# Side-chain substitutions in a nanobody against phosphoribosyl-ATP pyrophosphatase

The target is phosphoribosyl-ATP pyrophosphatase from Planctomycetota.

Target sequence: MSQPREILESLERVVWERKNAPSEKSYTSRLFSEGVPAIGAKVTEEAGELVEAAARESVERVVCEAADLLYHMLVLLAFRAVPLSRVEDELARRFGISGLAEKASRTDTAGIGQSAGGKNDCSK

Starting nanobody, numbered sequentially rather than by an antibody scheme: EVQLVESGGGLVQAGGSLRLSCAASGSIATVLEVGWYRQAPGKQRVVVASIKRFGRIKYSNSVKGRFTISRDNAKNTVYLQMNSLKPEDTAVYYCWLLDNFYEEYWGQGTQVTVSS

A model of the two together, with the target as the first chain:
Amino acid sequence: MSQPREILESLERVVWERKNAPSEKSYTSRLFSEGVPAIGAKVTEEAGELVEAAARESVERVVCEAADLLYHMLVLLAFRAVPLSRVEDELARRFGISGLAEKASRTDTAGIGQSAGGKNDCSK
Amino acid sequence: EVQLVESGGGLVQAGGSLRLSCAASGSIATVLEVGWYRQAPGKQRVVVASIKRFGRIKYSNSVKGRFTISRDNAKNTVYLQMNSLKPEDTAVYYCWLLDNFYEEYWGQGTQVTVSS
Repeated sequence: MSQPREILESLERVVWERKNAPSEKSYTSRLFSEGVPAIGAKVTEEAGELVEAAARESVERVVCEAADLLYHMLVLLAFRAVPLSRVEDELARRFGISGLAEKASRTDTAGIGQSAGGKNDCSK
Repeated sequence: EVQLVESGGGLVQAGGSLRLSCAASGSIATVLEVGWYRQAPGKQRVVVASIKRFGRIKYSNSVKGRFTISRDNAKNTVYLQMNSLKPEDTAVYYCWLLDNFYEEYWGQGTQVTVSS
């Protein structure tokens, strides 16, 4: 039997479905039709609400605002056709999860040229 | 599927008050957000006020201090108390609900007209 999928992966699939097969009842499809101004406004709003919840409100409200932020982040990424796995790969790079693989890749490929002490790709 | 029915719109003089109601056919206690949008003639539908699941309330800047959103979860009803009404508040007011699956539901709208 297949293992349960992670919730973020499942949500991302739903978000991409709403992008690729729009419907009038889908809030997410409406966000895609409105574009970055609308999606970005929601991301900024939810981020602010999360900070406010962390400072002054209950743990349950912190969880709710964090979930709303994550969802809208997935929408923004999907708008630019960026899969969540690309973000996960960059975080793994920063924390050395693929550090040995990156070092081996430097010795095996013509693409070896990443600065050992330089910025990550996300710094620009 | 949730059905939303607005009531309480009408014609009122500037400075007056109206109370809008929105009856939902299902529970509103566990949805992500409920609220009110409005659409003035020739303009886009824009948010007026909303309540998130755990009670966070948001208002557009144009209505802060004049409008109050509330809900009665036992009656599955959302309210908008509109005070100090201005001609600029003239619009069709729509009840809006966002469920846990990020599906949205809209009412048919109720007209609010504020005469100068």

All structures here are predicted, and every effect reflects a model's assessment of the interface, not a measurement.

## 1. K58R

The nanobody's K58, in CDR2, forms salt bridges with target E45 and E49 and lies near the like charge of target K42. With arginine in its place, the modelled interface is essentially unchanged.

R58 keeps these contacts and adds a salt bridge to target E46. A positive charge may be most of what this acidic patch needs, and lysine already supplies one. The starting design remains the parent, the best design so far on which each step is built.

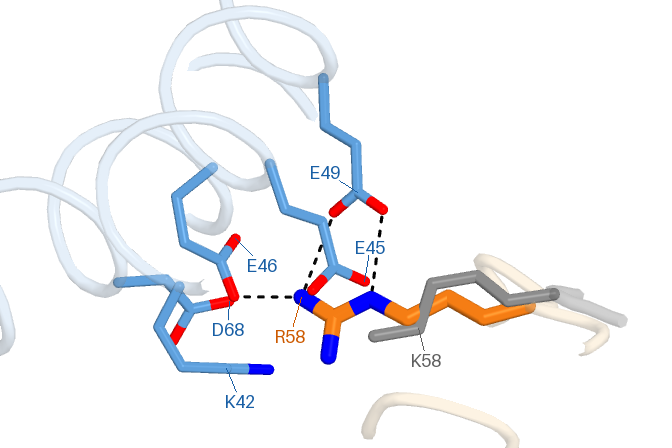
K58R beside target K42, E45, E46 and E49, with the old side chain in gray, the new one in orange and target residues in blue. Each close-up shows one of several predicted models, with close polar atoms joined by dashes; only those that persist from model to model count as bonds in the text.

## 2. K52R

Also in CDR2, K52 pairs with the target's E46, E49, E65 and D68. Substituting arginine leaves the modelled interface about level.

R52 trades the E49 salt bridge for one with E45, though it still touches E49, and comes close to target K42. The nanobody's R56 gains a bridge to E49 while its K58 loses one. Charge pairs seem to be reshuffled without net benefit, and K52 stays.

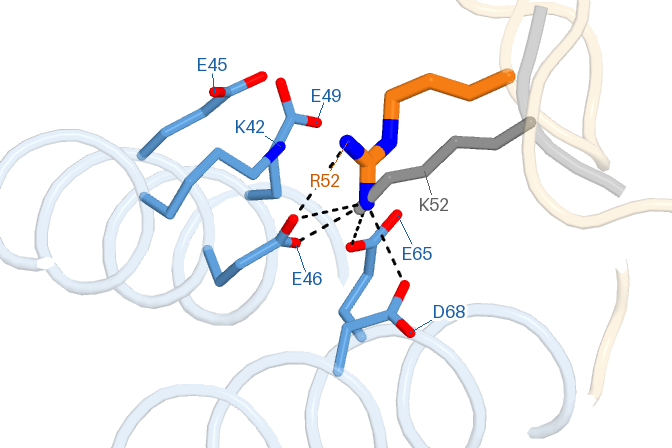
K52R among target K42, E45, E46, E49, E65 and D68.

## 3. E104R

In CDR3, E104 lies against target Y27 and R30, forms a salt bridge with R30, and shares a backbone hydrogen bond with target K25. When its charge is reversed, the modelled interface deteriorates.

R104 still touches Y27 and bonds to the K25 backbone, but has no contact with R30. Replacing an attractive pair with like charges is a plausible cause. The substitution is dropped.

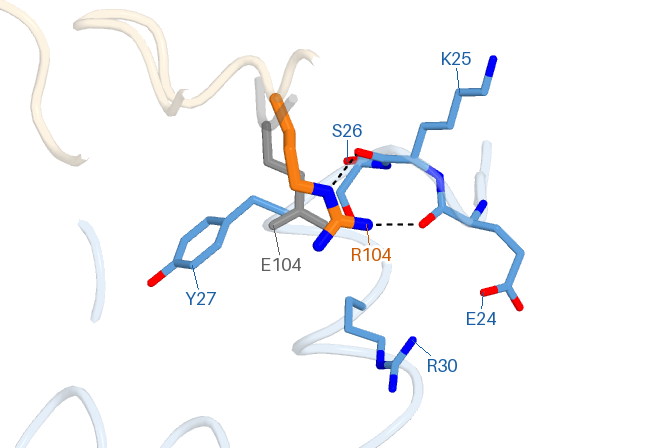
E104R with target K25, Y27 and R30.

## 4. Y102M

The nanobody's Y102 rests against target Y27 and Y71, hydrogen-bonds to target D68, and pairs its backbone with that of Y27. Methionine makes no appreciable difference to the modelled interface.

M102 preserves the backbone bond and the contacts with both tyrosines, but gives up D68. This suggests that hydrophobic bulk matters more here than the hydroxyl or the ring. The parent keeps Y102.

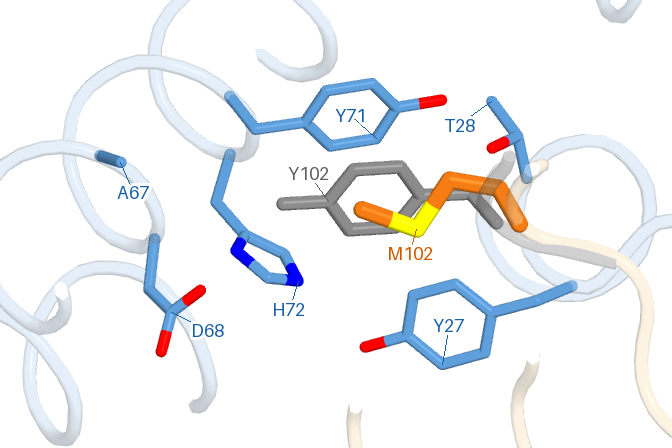
Y102M near target Y27, D68 and Y71.

## 5. E104I

Isoleucine now replaces the glutamate that contacts target K25, Y27 and R30. The modelled interface deteriorates.

I104 retains the backbone bond and lies against both Y27 and R30, but cannot form a salt bridge. Shape alone appears insufficient, although bridges lost in CDR2, from K52 to target D68 and R56 to target E65, may contribute. E104 is retained.

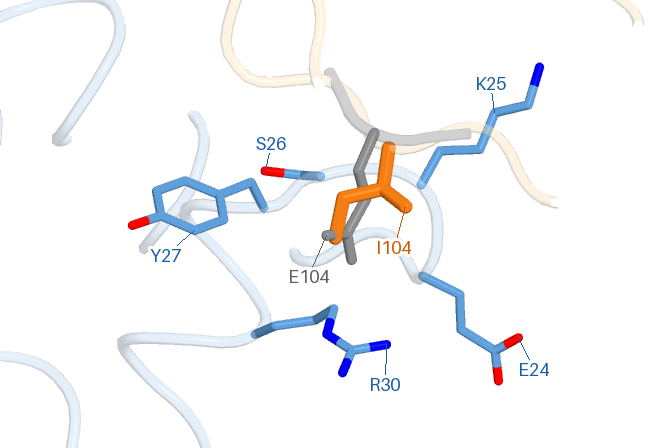
E104I alongside target K25, Y27 and R30.

## 6. F54L

F54 in CDR2 sits against the target's helical residues R61 and C64. With leucine here, the modelled interface improves.

L54 keeps both contacts, adds target E60, and makes a hydrogen bond from its backbone to R61. The smaller side chain may let the loop settle more favorably against the helix. The gain comes despite the nanobody's Y102 losing its bond to target D68, another sign that this bond is dispensable. The F54L design becomes the parent.

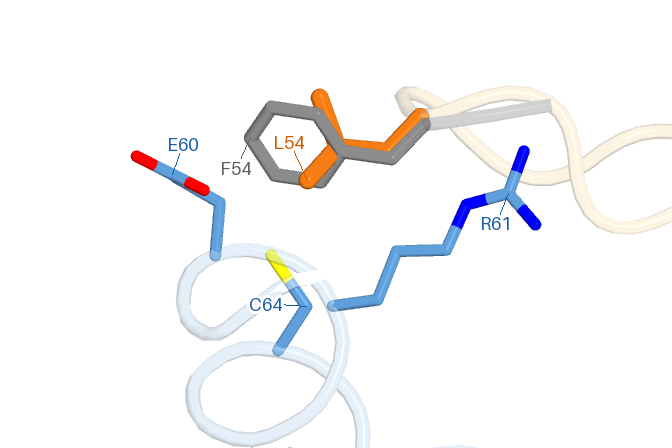
F54L against target E60, R61 and C64.

## 7. E104S

In this parent, E104 still holds target R30 in a salt bridge and contacts Y27 and the K25 backbone. Serine is substituted, and the modelled interface deteriorates sharply.

S104 only grazes K25 and Y27, with neither the bridge nor the backbone bond. A short, neutral side chain probably lacks both the reach and the charge to secure this part of CDR3. The parent is unchanged.

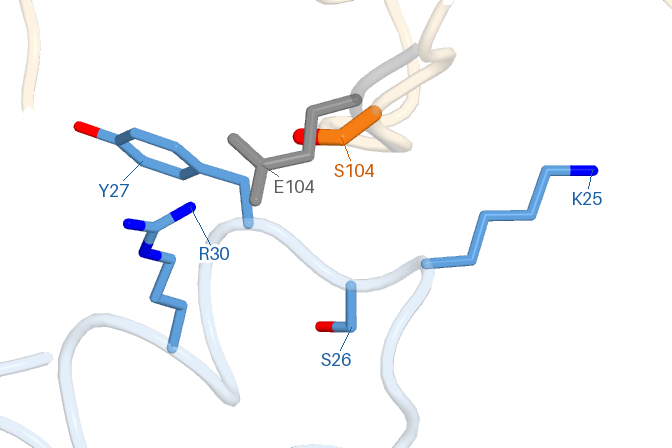
E104S with target K25, S26, Y27 and R30.

## 8. Y102W

Y102 now contacts target Y27 and Y71 and keeps its backbone bond to Y27. Enlarging it to tryptophan leaves the modelled interface much as it was.

W102 maintains all of this and also reaches target L11. Together with the methionine result, this suggests a site that accepts various large hydrophobic groups without rewarding extra size. Tyrosine stays.

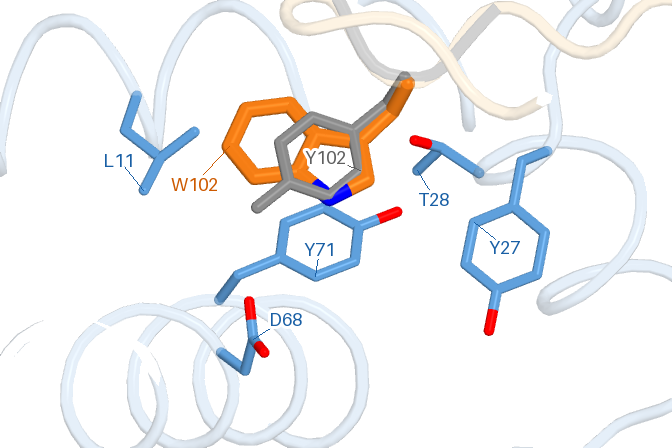
Y102W near target L11, Y27 and Y71.

## 9. E103Y

The contact made by E103 in CDR3 is a salt bridge with target R18. On substitution with tyrosine, the modelled interface improves.

Y103 lies against R18 and the target loop residues K25 and S26. The backbones of the nanobody's F101 and Y102 also gain hydrogen bonds to R18. An aromatic ring can lie along arginine and lysine side chains, and this broader contact, with the new backbone bonds, seems to outweigh the lost charge pair. E103Y joins F54L in the parent.

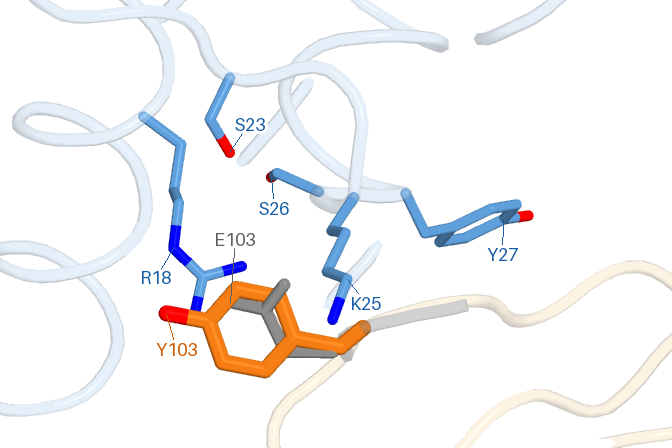
E103Y beside target R18, K25 and S26.

## 10. K52R

Arginine is tried at position 52 in the current parent, where lysine still bridges target E46, E49, E65 and D68. This time the modelled interface deteriorates.

R52 again picks up E45, but now loses contact with E49 altogether. The nanobody's R56 gains a salt bridge to E49 while losing its hydrogen bond to that residue's backbone. These shifts do not clearly explain the difference from step 2, but they show that a substitution tolerated in one parent can be costly in another. K52 is kept.

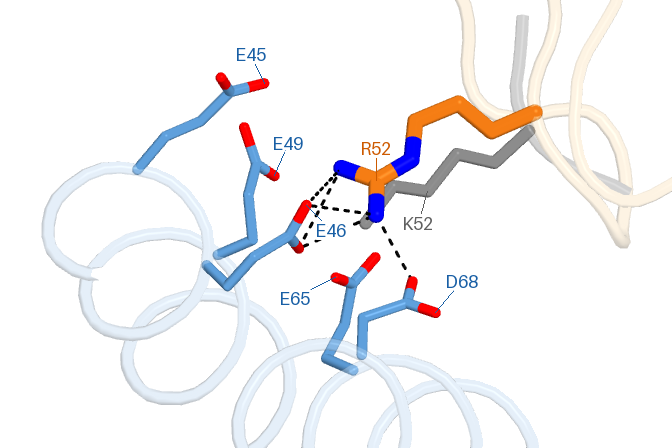
K52R among target E45, E46, E49, E65 and D68.

## 11. Y103R

Arginine replaces Y103, whose ring covers target R18, K25 and S26. A large deterioration of the modelled interface follows.

R103 makes only a glancing contact with K25, and the nanobody's Y102 loses its backbone bond to R18. The positive charges of R18 and K25 likely discourage another from settling between them. The substitution is discarded.

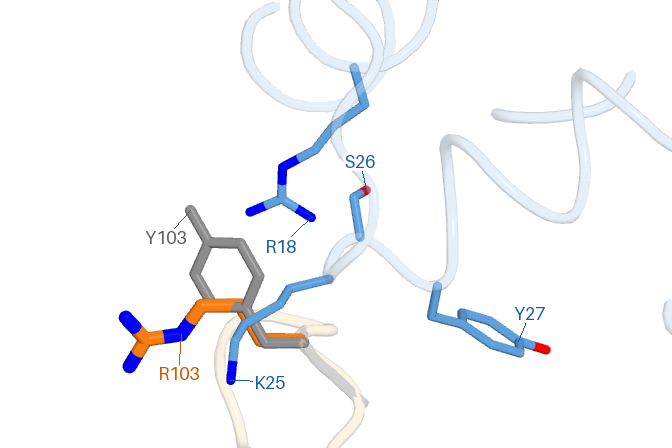
Y103R with target R18, K25 and S26.

## 12. L54W

L54 touches target E60, R61 and C64, with its backbone bonded to R61. With tryptophan, the modelled interface holds steady.

W54 leaves E60, extends to target E65 and D68, and hydrogen-bonds to E65. Since this large residue does as well as leucine, small size alone cannot explain step 6. Both have the backbone bond to R61 that phenylalanine lacked, so that bond may be the more important feature. L54 remains.

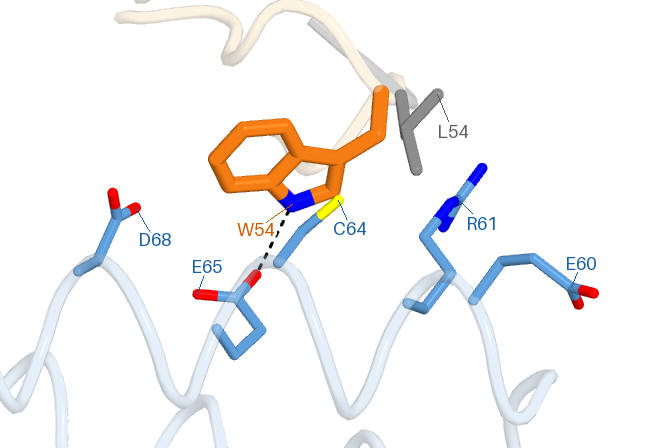
L54W along target E60, R61, C64, E65 and D68.

## 13. Y103H

Histidine, a smaller and more polar aromatic residue, takes the place of Y103 against target R18, K25 and S26. The modelled interface deteriorates.

H103 retains contact with K25 alone. Its ring is probably too small to span the gap from R18 to the target loop, so being aromatic is not enough. The parent keeps Y103.

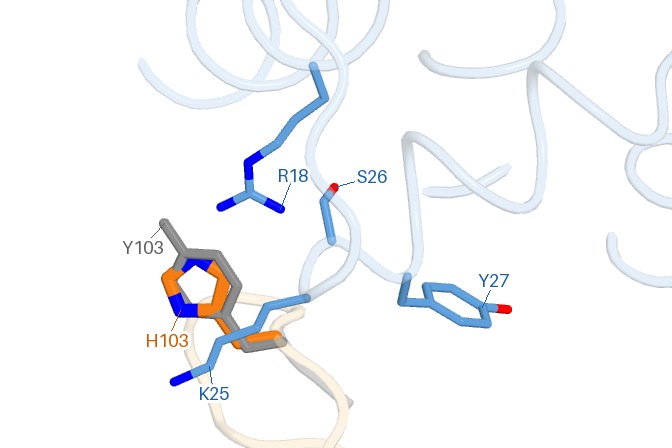
Y103H beside target R18, K25 and S26.

## 14. E104G

Glycine removes the side chain that E104 presents to target Y27 and R30. The modelled interface deteriorates severely.

G104 keeps the backbone bond to target K25 but nothing else, and the nanobody's W96 also loses contact with Y27. The backbone bond apparently cannot sustain this region alone, and glycine's flexibility may add to the cost. E104 stays.

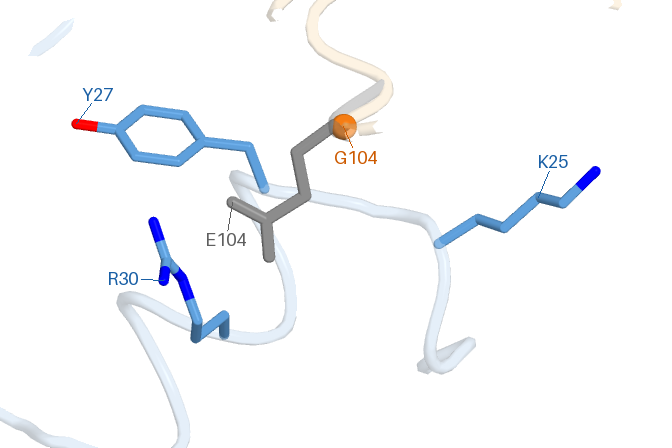
E104G with target K25, Y27 and R30.

## 15. Y103P

Proline is substituted for the tyrosine that lies across target R18, K25 and S26. The result is a steep deterioration of the modelled interface.

P103 scarcely reaches K25. The nanobody also loses the backbone bond from F101 to R18 and the salt bridge from its framework residue E1 to K25. Proline removes the broad aromatic surface and restricts the backbone, which may displace its neighbors. It is not carried forward.

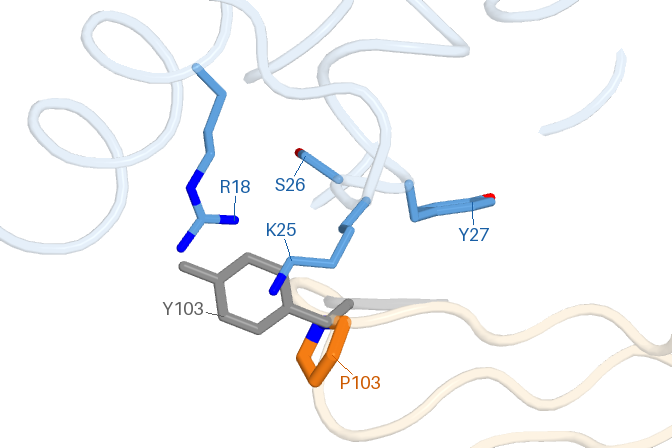
Y103P near target R18, K25 and S26.

## 16. E104D

Aspartate shortens E104, the partner of target K25, Y27 and R30, by one methylene while preserving its charge. The modelled interface deteriorates sharply.

D104 keeps the salt bridge, the backbone bond and the Y27 contact, losing only its close fit against R30. That modest change does not fully explain so large an effect. Serine, glycine and aspartate are all short and all very costly, however, which suggests that reach matters as well as charge. The parent stands.

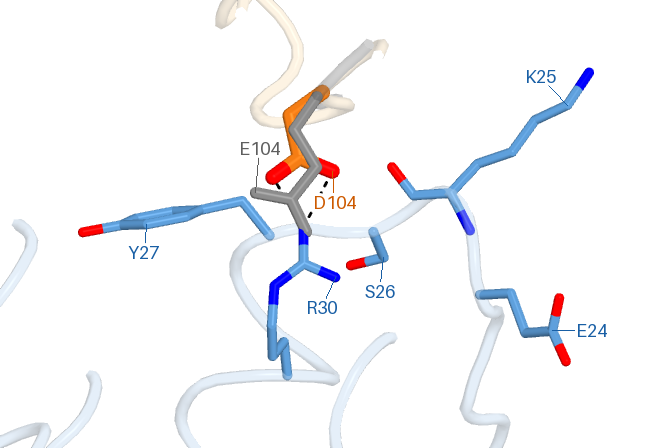
E104D alongside target K25, Y27 and R30.

## The resulting design

The best design overall carries F54L and E103Y. Its modelled interface is greatly improved over the start and is predicted with confidence.

Final sequence: EVQLVESGGGLVQAGGSLRLSCAASGSIATVLEVGWYRQAPGKQRVVVASIKRLGRIKYSNSVKGRFTISRDNAKNTVYLQMNSLKPEDTAVYYCWLLDNFYYEYWGQGTQVTVSS

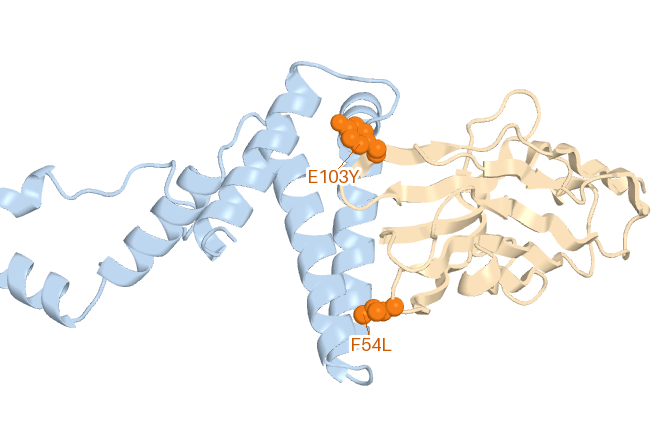
The final complex, with the target in pale blue, the nanobody in pale orange and the side chains changed by F54L and E103Y as orange spheres.

## What this target wants from a binder

The predictions favor positive CDR2 residues at 52, 56 and 58, facing the target's acidic E45, E46, E49, E57, E65 and D68. Lysine is the safer choice at 52, while lysine and arginine both serve at 58. At 54, leucine and tryptophan do about equally well against target R61 and C64, each with a backbone bond to R61.

In CDR3, the predictions favor a large hydrophobic residue at 102 beside target Y71, whether tyrosine, methionine or tryptophan. They favor tyrosine at 103, spanning target R18, K25 and S26, and glutamate at 104, with the length and charge to engage target Y27 and R30. The nanobody's W96 and L98 also contact Y27 but, like R56, were not varied.

The choices to avoid, by these predictions, are positive charge at 103 or 104, histidine or proline at 103, and a shorter or uncharged side chain at 104.